The target is a DUF424 family protein from Archaea.

Target sequence: MKFYFKIHKTQYGNLIAICDKNLMGVELTGKDINFKVNSRFYGEEEIDESVINKLDNCNDGNILGNNIVDLFLKLGIVEKKSITKIGEQKHAQFSILK

Starting minibinder sequence: SNADLLGILHLFGSTFVRMMREVREEAEEKGELTEEDREEIRRRVRQYERIFEQAIEIVRDLIAQN

Predicted structure:
Amino acid sequence: MKFYFKIHKTQYGNLIAICDKNLMGVELTGKDINFKVNSRFYGEEEIDESVINKLDNCNDGNILGNNIVDLFLKLGIVEKKSITKIGEQKHAQFSILK
Amino acid sequence: SNADLLGILHLFGSTFVRMMREVREEAEEKGELTEEDREEIRRRVRQYERIFEQAIEIVRDLIAQN
């Protein structure tokens, strides 16, 4: 599986944004939001499942797409109650515990 | 574009709205909250406050790159 990612520096440490590769540039229509997946937030750099190794230097995450969300749920990185949907795609925002 | 930046803020905000709705629904269902319930609510509120502040900071930084 392939993803895009970008690491954003914040006052609280690094936030990693990850989306499924196939969602880049797609406009998602949800109940309360229209969101065009964009590279300014989710990045232009591709990665595979090794993206989990980038978390060591990050304090927070924002992930979009059924594949990345399901992977992080399986690995216990996100909780089921933190998952929402935008259209048919899962989305989660979470703190990374160390 | 600026539309992309506003979309980022909306993405973060929609998570906040969902969290507040869930907290309200849980409180209405229980009628009376335990101290453990209050501690969980405080933790969730602080978590989303942090996320929202990060969103503002990120968007501000992205605007500066334009």

The structures and binding effects described here, however plausible, are computed rather than measured.

The first design makes the change Q54S in the binder's second helix, where Gln54 hydrogen-bonds to target Thr10 and Asp60 and lies against Tyr12 and Leu15. Computed binding goes up, and this design becomes the incumbent, the one to build on. Ser54 touches only target Thr10, while binder Leu5, Leu11 and Phe12 gain contacts. The smaller side chain may let the helices settle better.

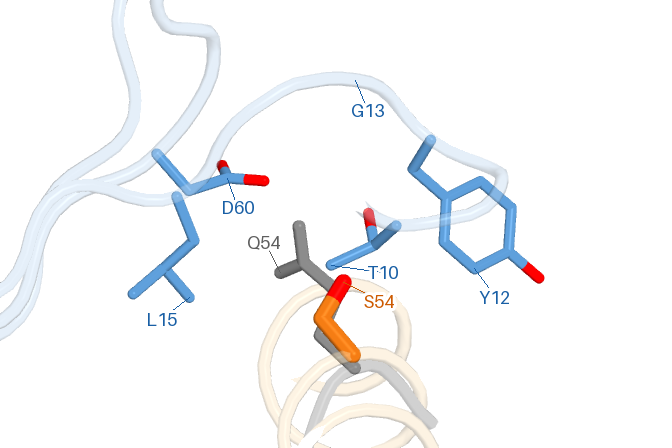
Q54S with target Thr10, Tyr12, Leu15 and Asp60; the old side chain is gray, the new one orange and the target's residues blue. In every panel, a dashed line is a polar contact in that particular model; the text goes by what most predictions agree on, which may be fewer bonds.

Next comes I58K, in the same helix. Ile58 sits among target His8, Thr10, Leu15 and Phe41. Predicted affinity is far lower, and the binder cannot be placed reliably. The likely cost is burying a charge in a largely nonpolar patch.

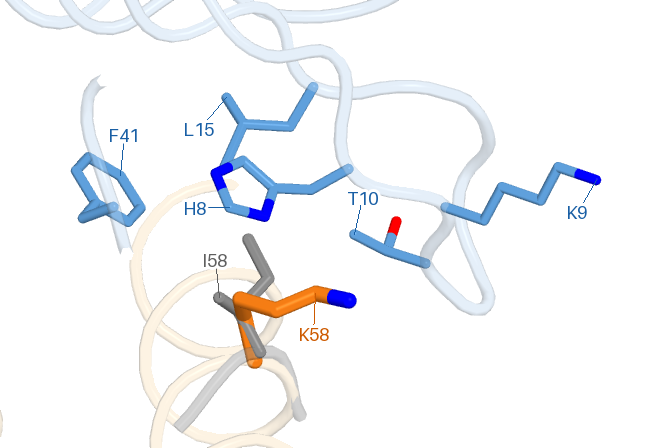
I58K with target His8, Thr10, Leu15 and Phe41.

I58G removes the side chain from that same patch. Computed binding goes down sharply, again with no dependable bound structure. Glycine adds no charge, so losing isoleucine's packing may be damaging in itself, although glycine also tends to destabilize helices.

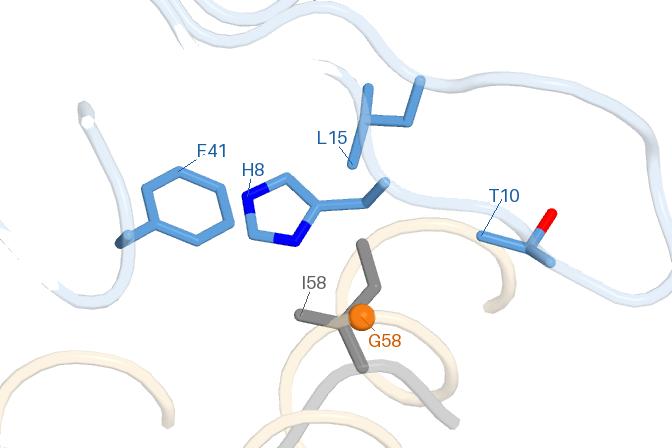
I58G with target His8, Thr10, Leu15 and Phe41.

Another design pairs M19Q with E57D. Met19, in the first helix, touches target Ser82; Glu57 rests on the target's Thr10 and Gln11, hydrogen-bonding to the latter's backbone and side chain. Predicted affinity is lower. Gln19 only grazes target Gln93, and Asp57 keeps just the side-chain bond. Aspartate may be too short, but either change could be responsible.

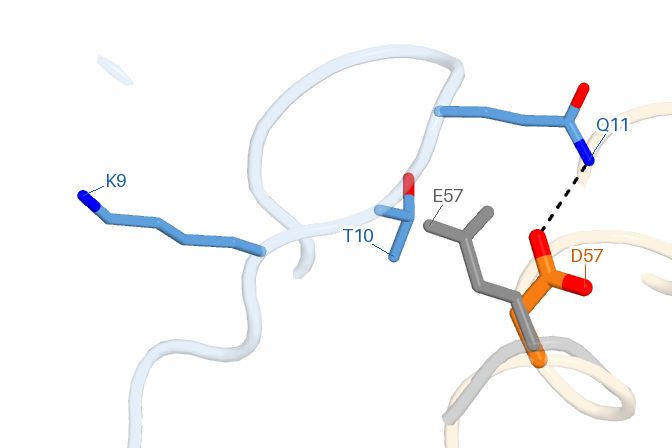
E57D with target Lys9, Thr10 and Gln11.

R50G replaces a second-helix arginine that lies against target Tyr12, forms a salt bridge with Asp60 and hydrogen-bonds to Ser95. Computed binding goes down. Gly50 makes no lasting contact, so the loss of those interactions is the simplest explanation.

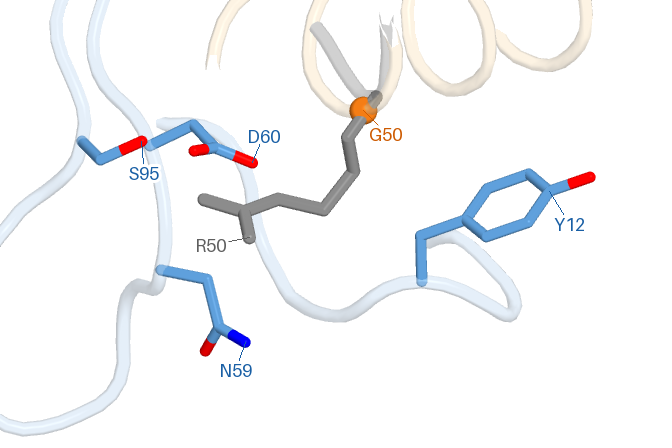
R50G with target Tyr12, Asp60 and Ser95.

With R44Q, the change is to a binder arginine near another positive charge, target Lys81. Predicted affinity is about the same, and the incumbent stays. Gln44 hardly reaches the lysine. Any repulsion was probably weak, perhaps because water screens it.

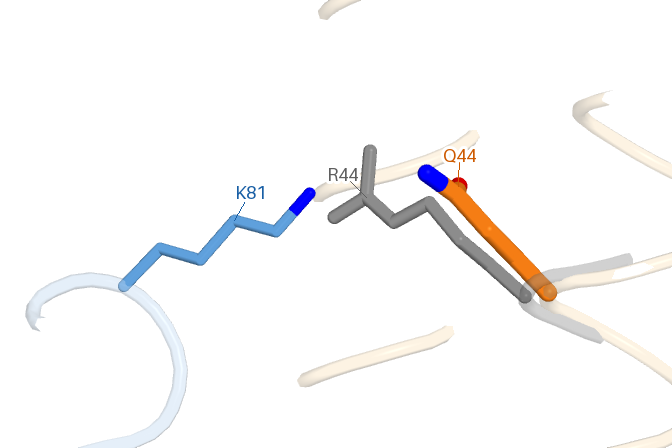
R44Q with target Lys81.

R50Y puts an aromatic ring where arginine meets target Tyr12, Asp60 and Ser95. The result is lower predicted affinity. Tyr50 keeps the contact with target Tyr12 but neither polar interaction. Taken with glycine, this suggests that arginine's charge and hydrogen bonding supply something packing alone does not.

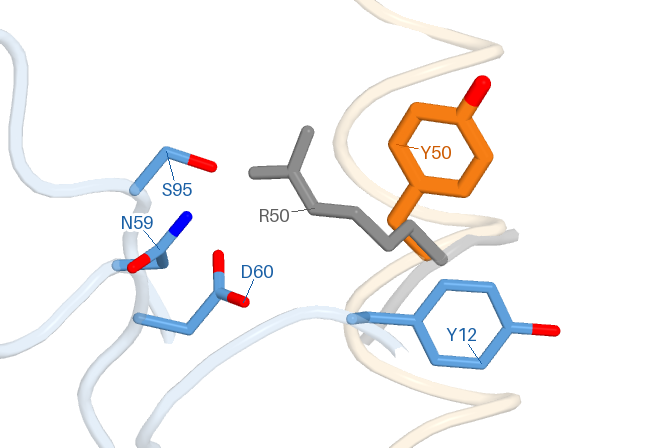
R50Y with target Tyr12, Asp60 and Ser95.

F12L and E57H come together. Phe12, in the first helix, touches target Leu15, Phe41, Asn62 and Gln93, while Glu57 holds the target's Thr10 and Gln11. Computed binding goes down. Leu12 reaches only target Gln93, and His57 touches target Gln11 without hydrogen bonds. Both losses are plausible causes, and this design cannot separate them.

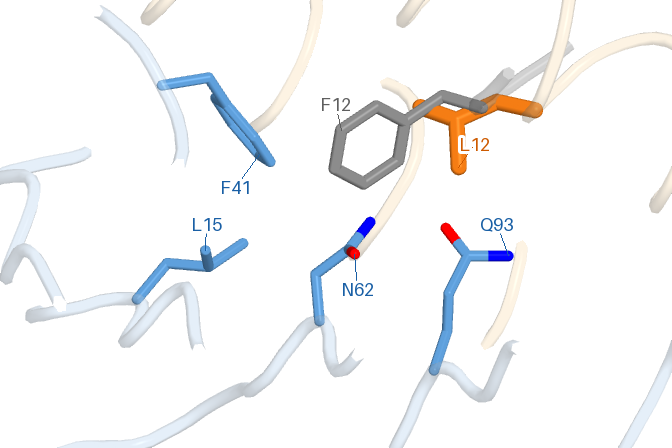
F12L with target Leu15, Phe41, Asn62 and Gln93.

The next design combines S14L and E53L, one on each helix. Ser14 has no stable partner, and Glu53 touches and hydrogen-bonds to target Tyr12. Predicted affinity is higher, so both changes join the incumbent. Leu14 reaches target Asp32 and Ile33, and Leu53 lies against target Tyr12. Added nonpolar contact with these loops may outweigh the lost hydrogen bond and some lost first-helix packing, though neither leucine can be credited alone.

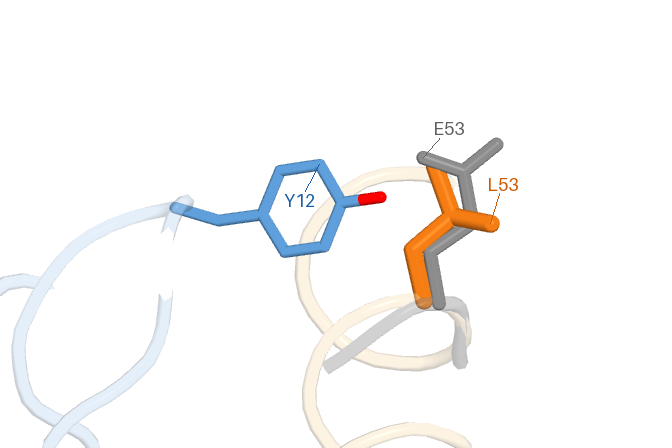
E53L with target Tyr12.

E22Y and E57K replace two binder glutamates: Glu22 skims target Lys81, and Glu57 hydrogen-bonds to target Gln11. Computed binding is essentially unchanged, and neither change is kept. Tyr22 touches and hydrogen-bonds to the lysine, while Lys57 retains only the contact with target Thr10. A gain may offset a loss, or both may matter little.

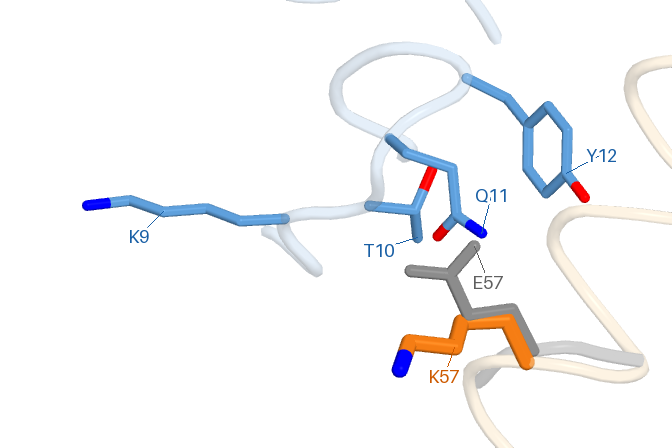
E57K with target Thr10, Gln11 and Tyr12.

I51S and I58E both alter the second helix. Ile51 touches target Asp60, and Ile58 occupies the patch around target Leu15 and Phe41. Predicted affinity is much lower, and no trustworthy pose emerges. A buried carboxylate would fit the pattern at position 58, though Ser51 may contribute.

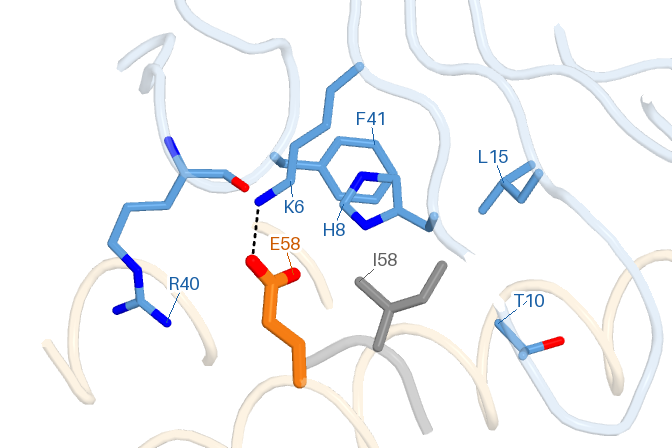
I58E with target His8, Thr10, Leu15 and Phe41.

At the binder's C-terminus, N66Q lengthens a side chain that hydrogen-bonds to target Arg40. Computed binding holds steady, leaving the incumbent in place. Gln66 only brushes the arginine, which suggests that this terminal hydrogen bond is worth little.

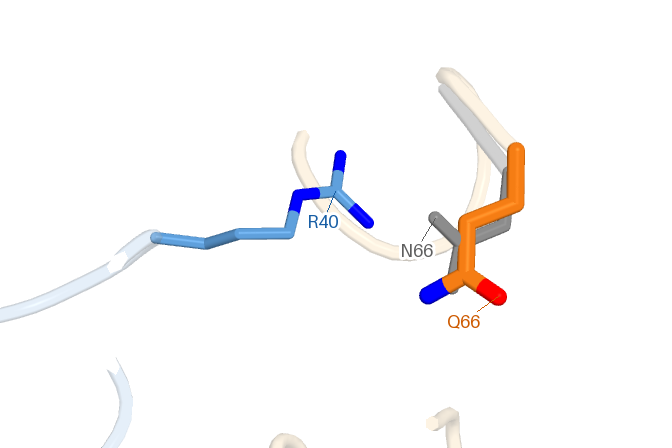
N66Q with target Arg40.

In the first helix, I8V accompanies E22Q. Ile8 lies against target Phe35 and Phe41, and Glu22 just reaches target Lys81. Computed binding goes up, and both changes are carried forward. Val8 keeps both aromatic partners, Gln22 hydrogen-bonds to the lysine's backbone, and binder Leu5 regains contact with target Arg40. The new bond or an easier fit for valine could explain the gain.

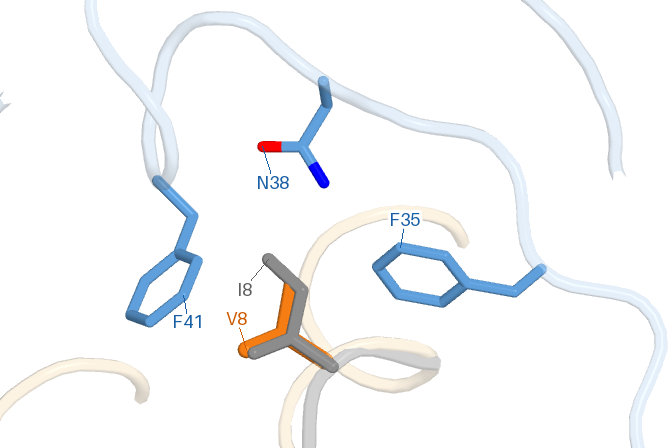
I8V with target Phe35, Asn38 and Phe41.

L62Y falls late in the second helix, where Leu62 rests on target Arg40 and hydrogen-bonds to it through its own backbone. Predicted affinity comes out lower. Tyr62 bonds to the arginine's backbone instead, while binder Ile58 loses target Leu15 and binder Gln65 loses its bond to the arginine. The larger ring may displace this end of the helix.

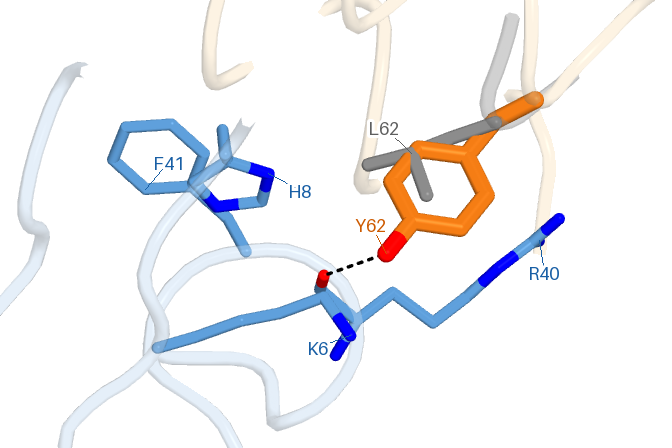
L62Y with target Lys6, His8, Arg40 and Phe41.

F12Y is then combined with L14S. Phe12 now contacts target Leu15, Phe41 and Asn62, and Leu14 covers target Asp32 and Ile33. Computed binding goes down steeply. The binder's new Tyr12 hydrogen-bonds to target Asn62 and touches Gln93 but leaves Leu15, while Ser14 loses hold of the loop. Lost nonpolar packing at either position, or both, probably outweighs the added bond.

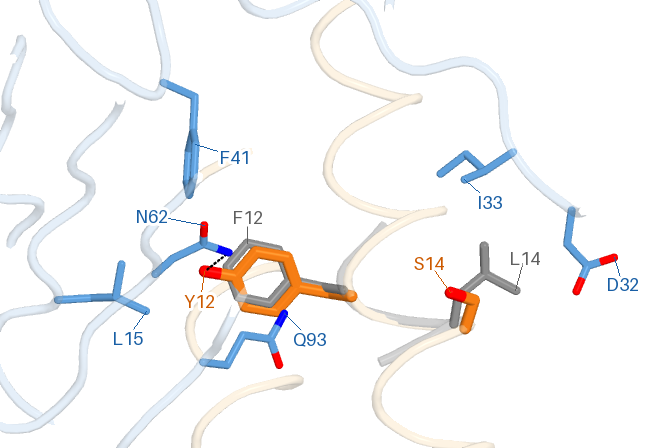
F12Y and L14S with target Leu15, Asp32, Ile33, Phe41, Asn62 and Gln93.

H10K changes a first-helix residue that leans on target Ile33. Predicted affinity scarcely moves, so the incumbent keeps histidine. Lys10 preserves the contact and adds a hydrogen bond to the backbone of target Asp32, which may merely replace a bond to water.

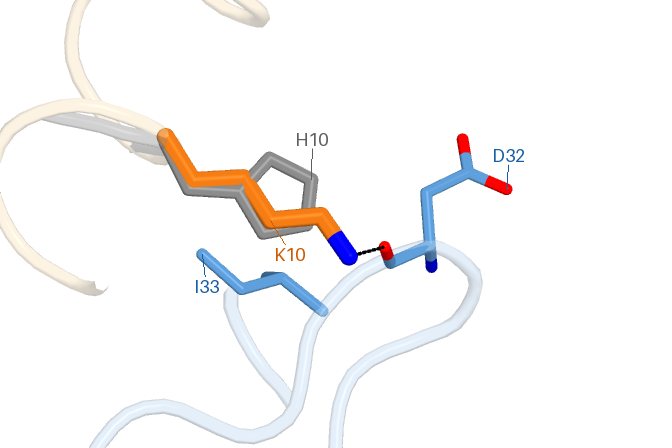
H10K with target Asp32 and Ile33.

L14F enlarges the binder residue lying on target Asp32 and Ile33. Computed binding goes down. Phe14 keeps both partners, but binder Leu11 trades target Ile86 for Ile33, and binder Met19 and Gln65 lose contacts. The ring may be too bulky to fit without shifting the binder.

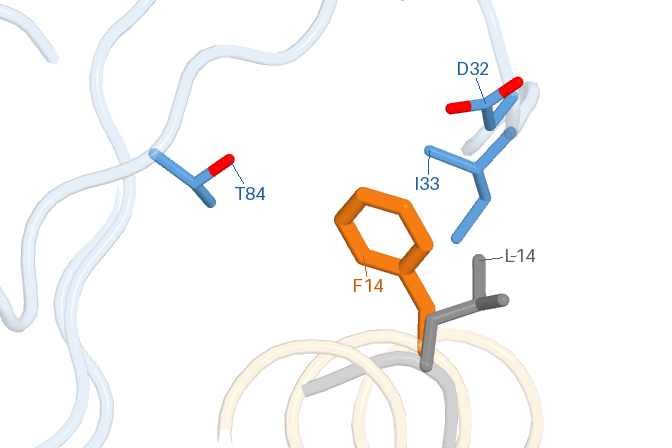
L14F with target Asp32, Ile33 and Thr84.

R24K and E49V alter one position on each helix, neither in regular contact with the target. There is no appreciable difference in predicted affinity, and the incumbent stands. The new residues also stay off the interface, which probably explains the result.

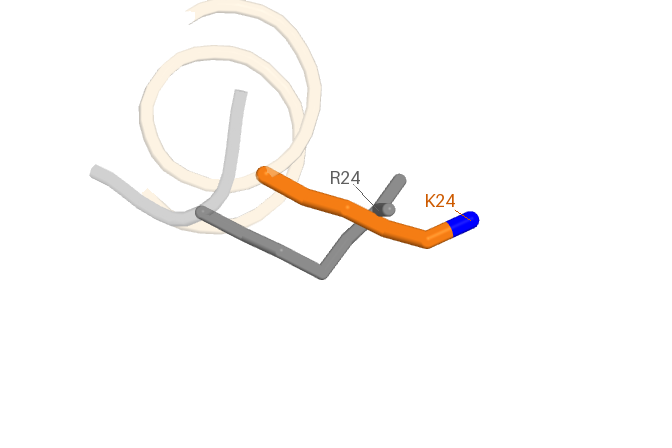
R24K, with no target residue near enough to draw.

L11P and F12V change neighbors in the first helix. Leu11 contacts target Phe35, Ile86 and His91, and Phe12 contacts target Leu15, Phe41 and Asn62. Predicted affinity is lower. Pro11 exchanges target His91 for Ile33, and Val12 touches only target Gln93. Proline may distort the helix, and valine probably cannot fill the ring's space; their shares are unknown.

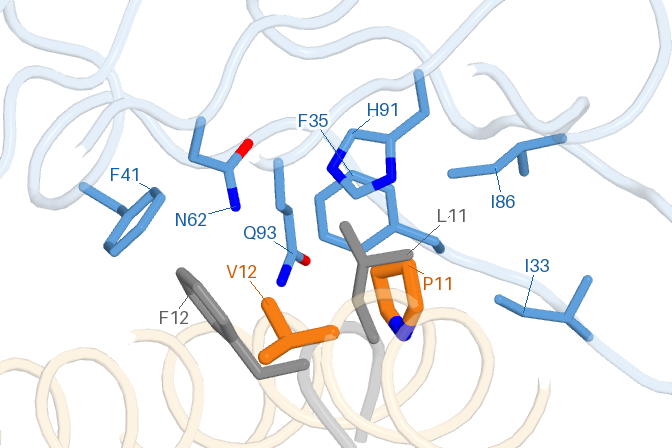
L11P and F12V with target Ile33, Phe35, Phe41, Ile86, His91 and Gln93.

The best design overall carries I8V, S14L, E22Q, E53L and Q54S. Its predicted affinity is far higher than that of the start, and its interface is modelled with confidence.

Its sequence: SNADLLGVLHLFGLTFVRMMRQVREEAEEKGELTEEDREEIRRRVRQYERIFLSAIEIVRDLIAQN

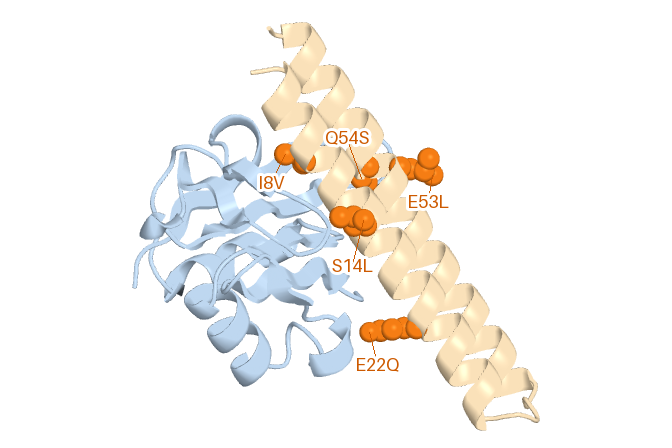
The whole final complex, with the target pale blue, the binder pale orange and side chains that differ from the start as orange spheres.

Against this target, the predictions favor a nonpolar core: binder Ile58 and Phe12 on target Leu15 and Phe41, with binder Val8 and Leu11 on target Phe35. The evidence is clearest for Ile58, since the others change only in pairs. Around that core, they favor Arg50 for its polar links to target Asp60 and Ser95, a small serine at 54, and leucine at 62 against target Arg40. Paired changes also support leucines at 14 and 53, on target Ile33 and Tyr12 respectively, and glutamine at 22 beside the backbone of target Lys81.

The predictions disfavor charge or glycine at binder position 58, giving up Arg50, and aromatic rings at 14 or 62. Every design that replaces Phe12 also has lower predicted affinity. An extra hydrogen bond at the rim is not enough reason for a change, especially if it disturbs the packing of the core.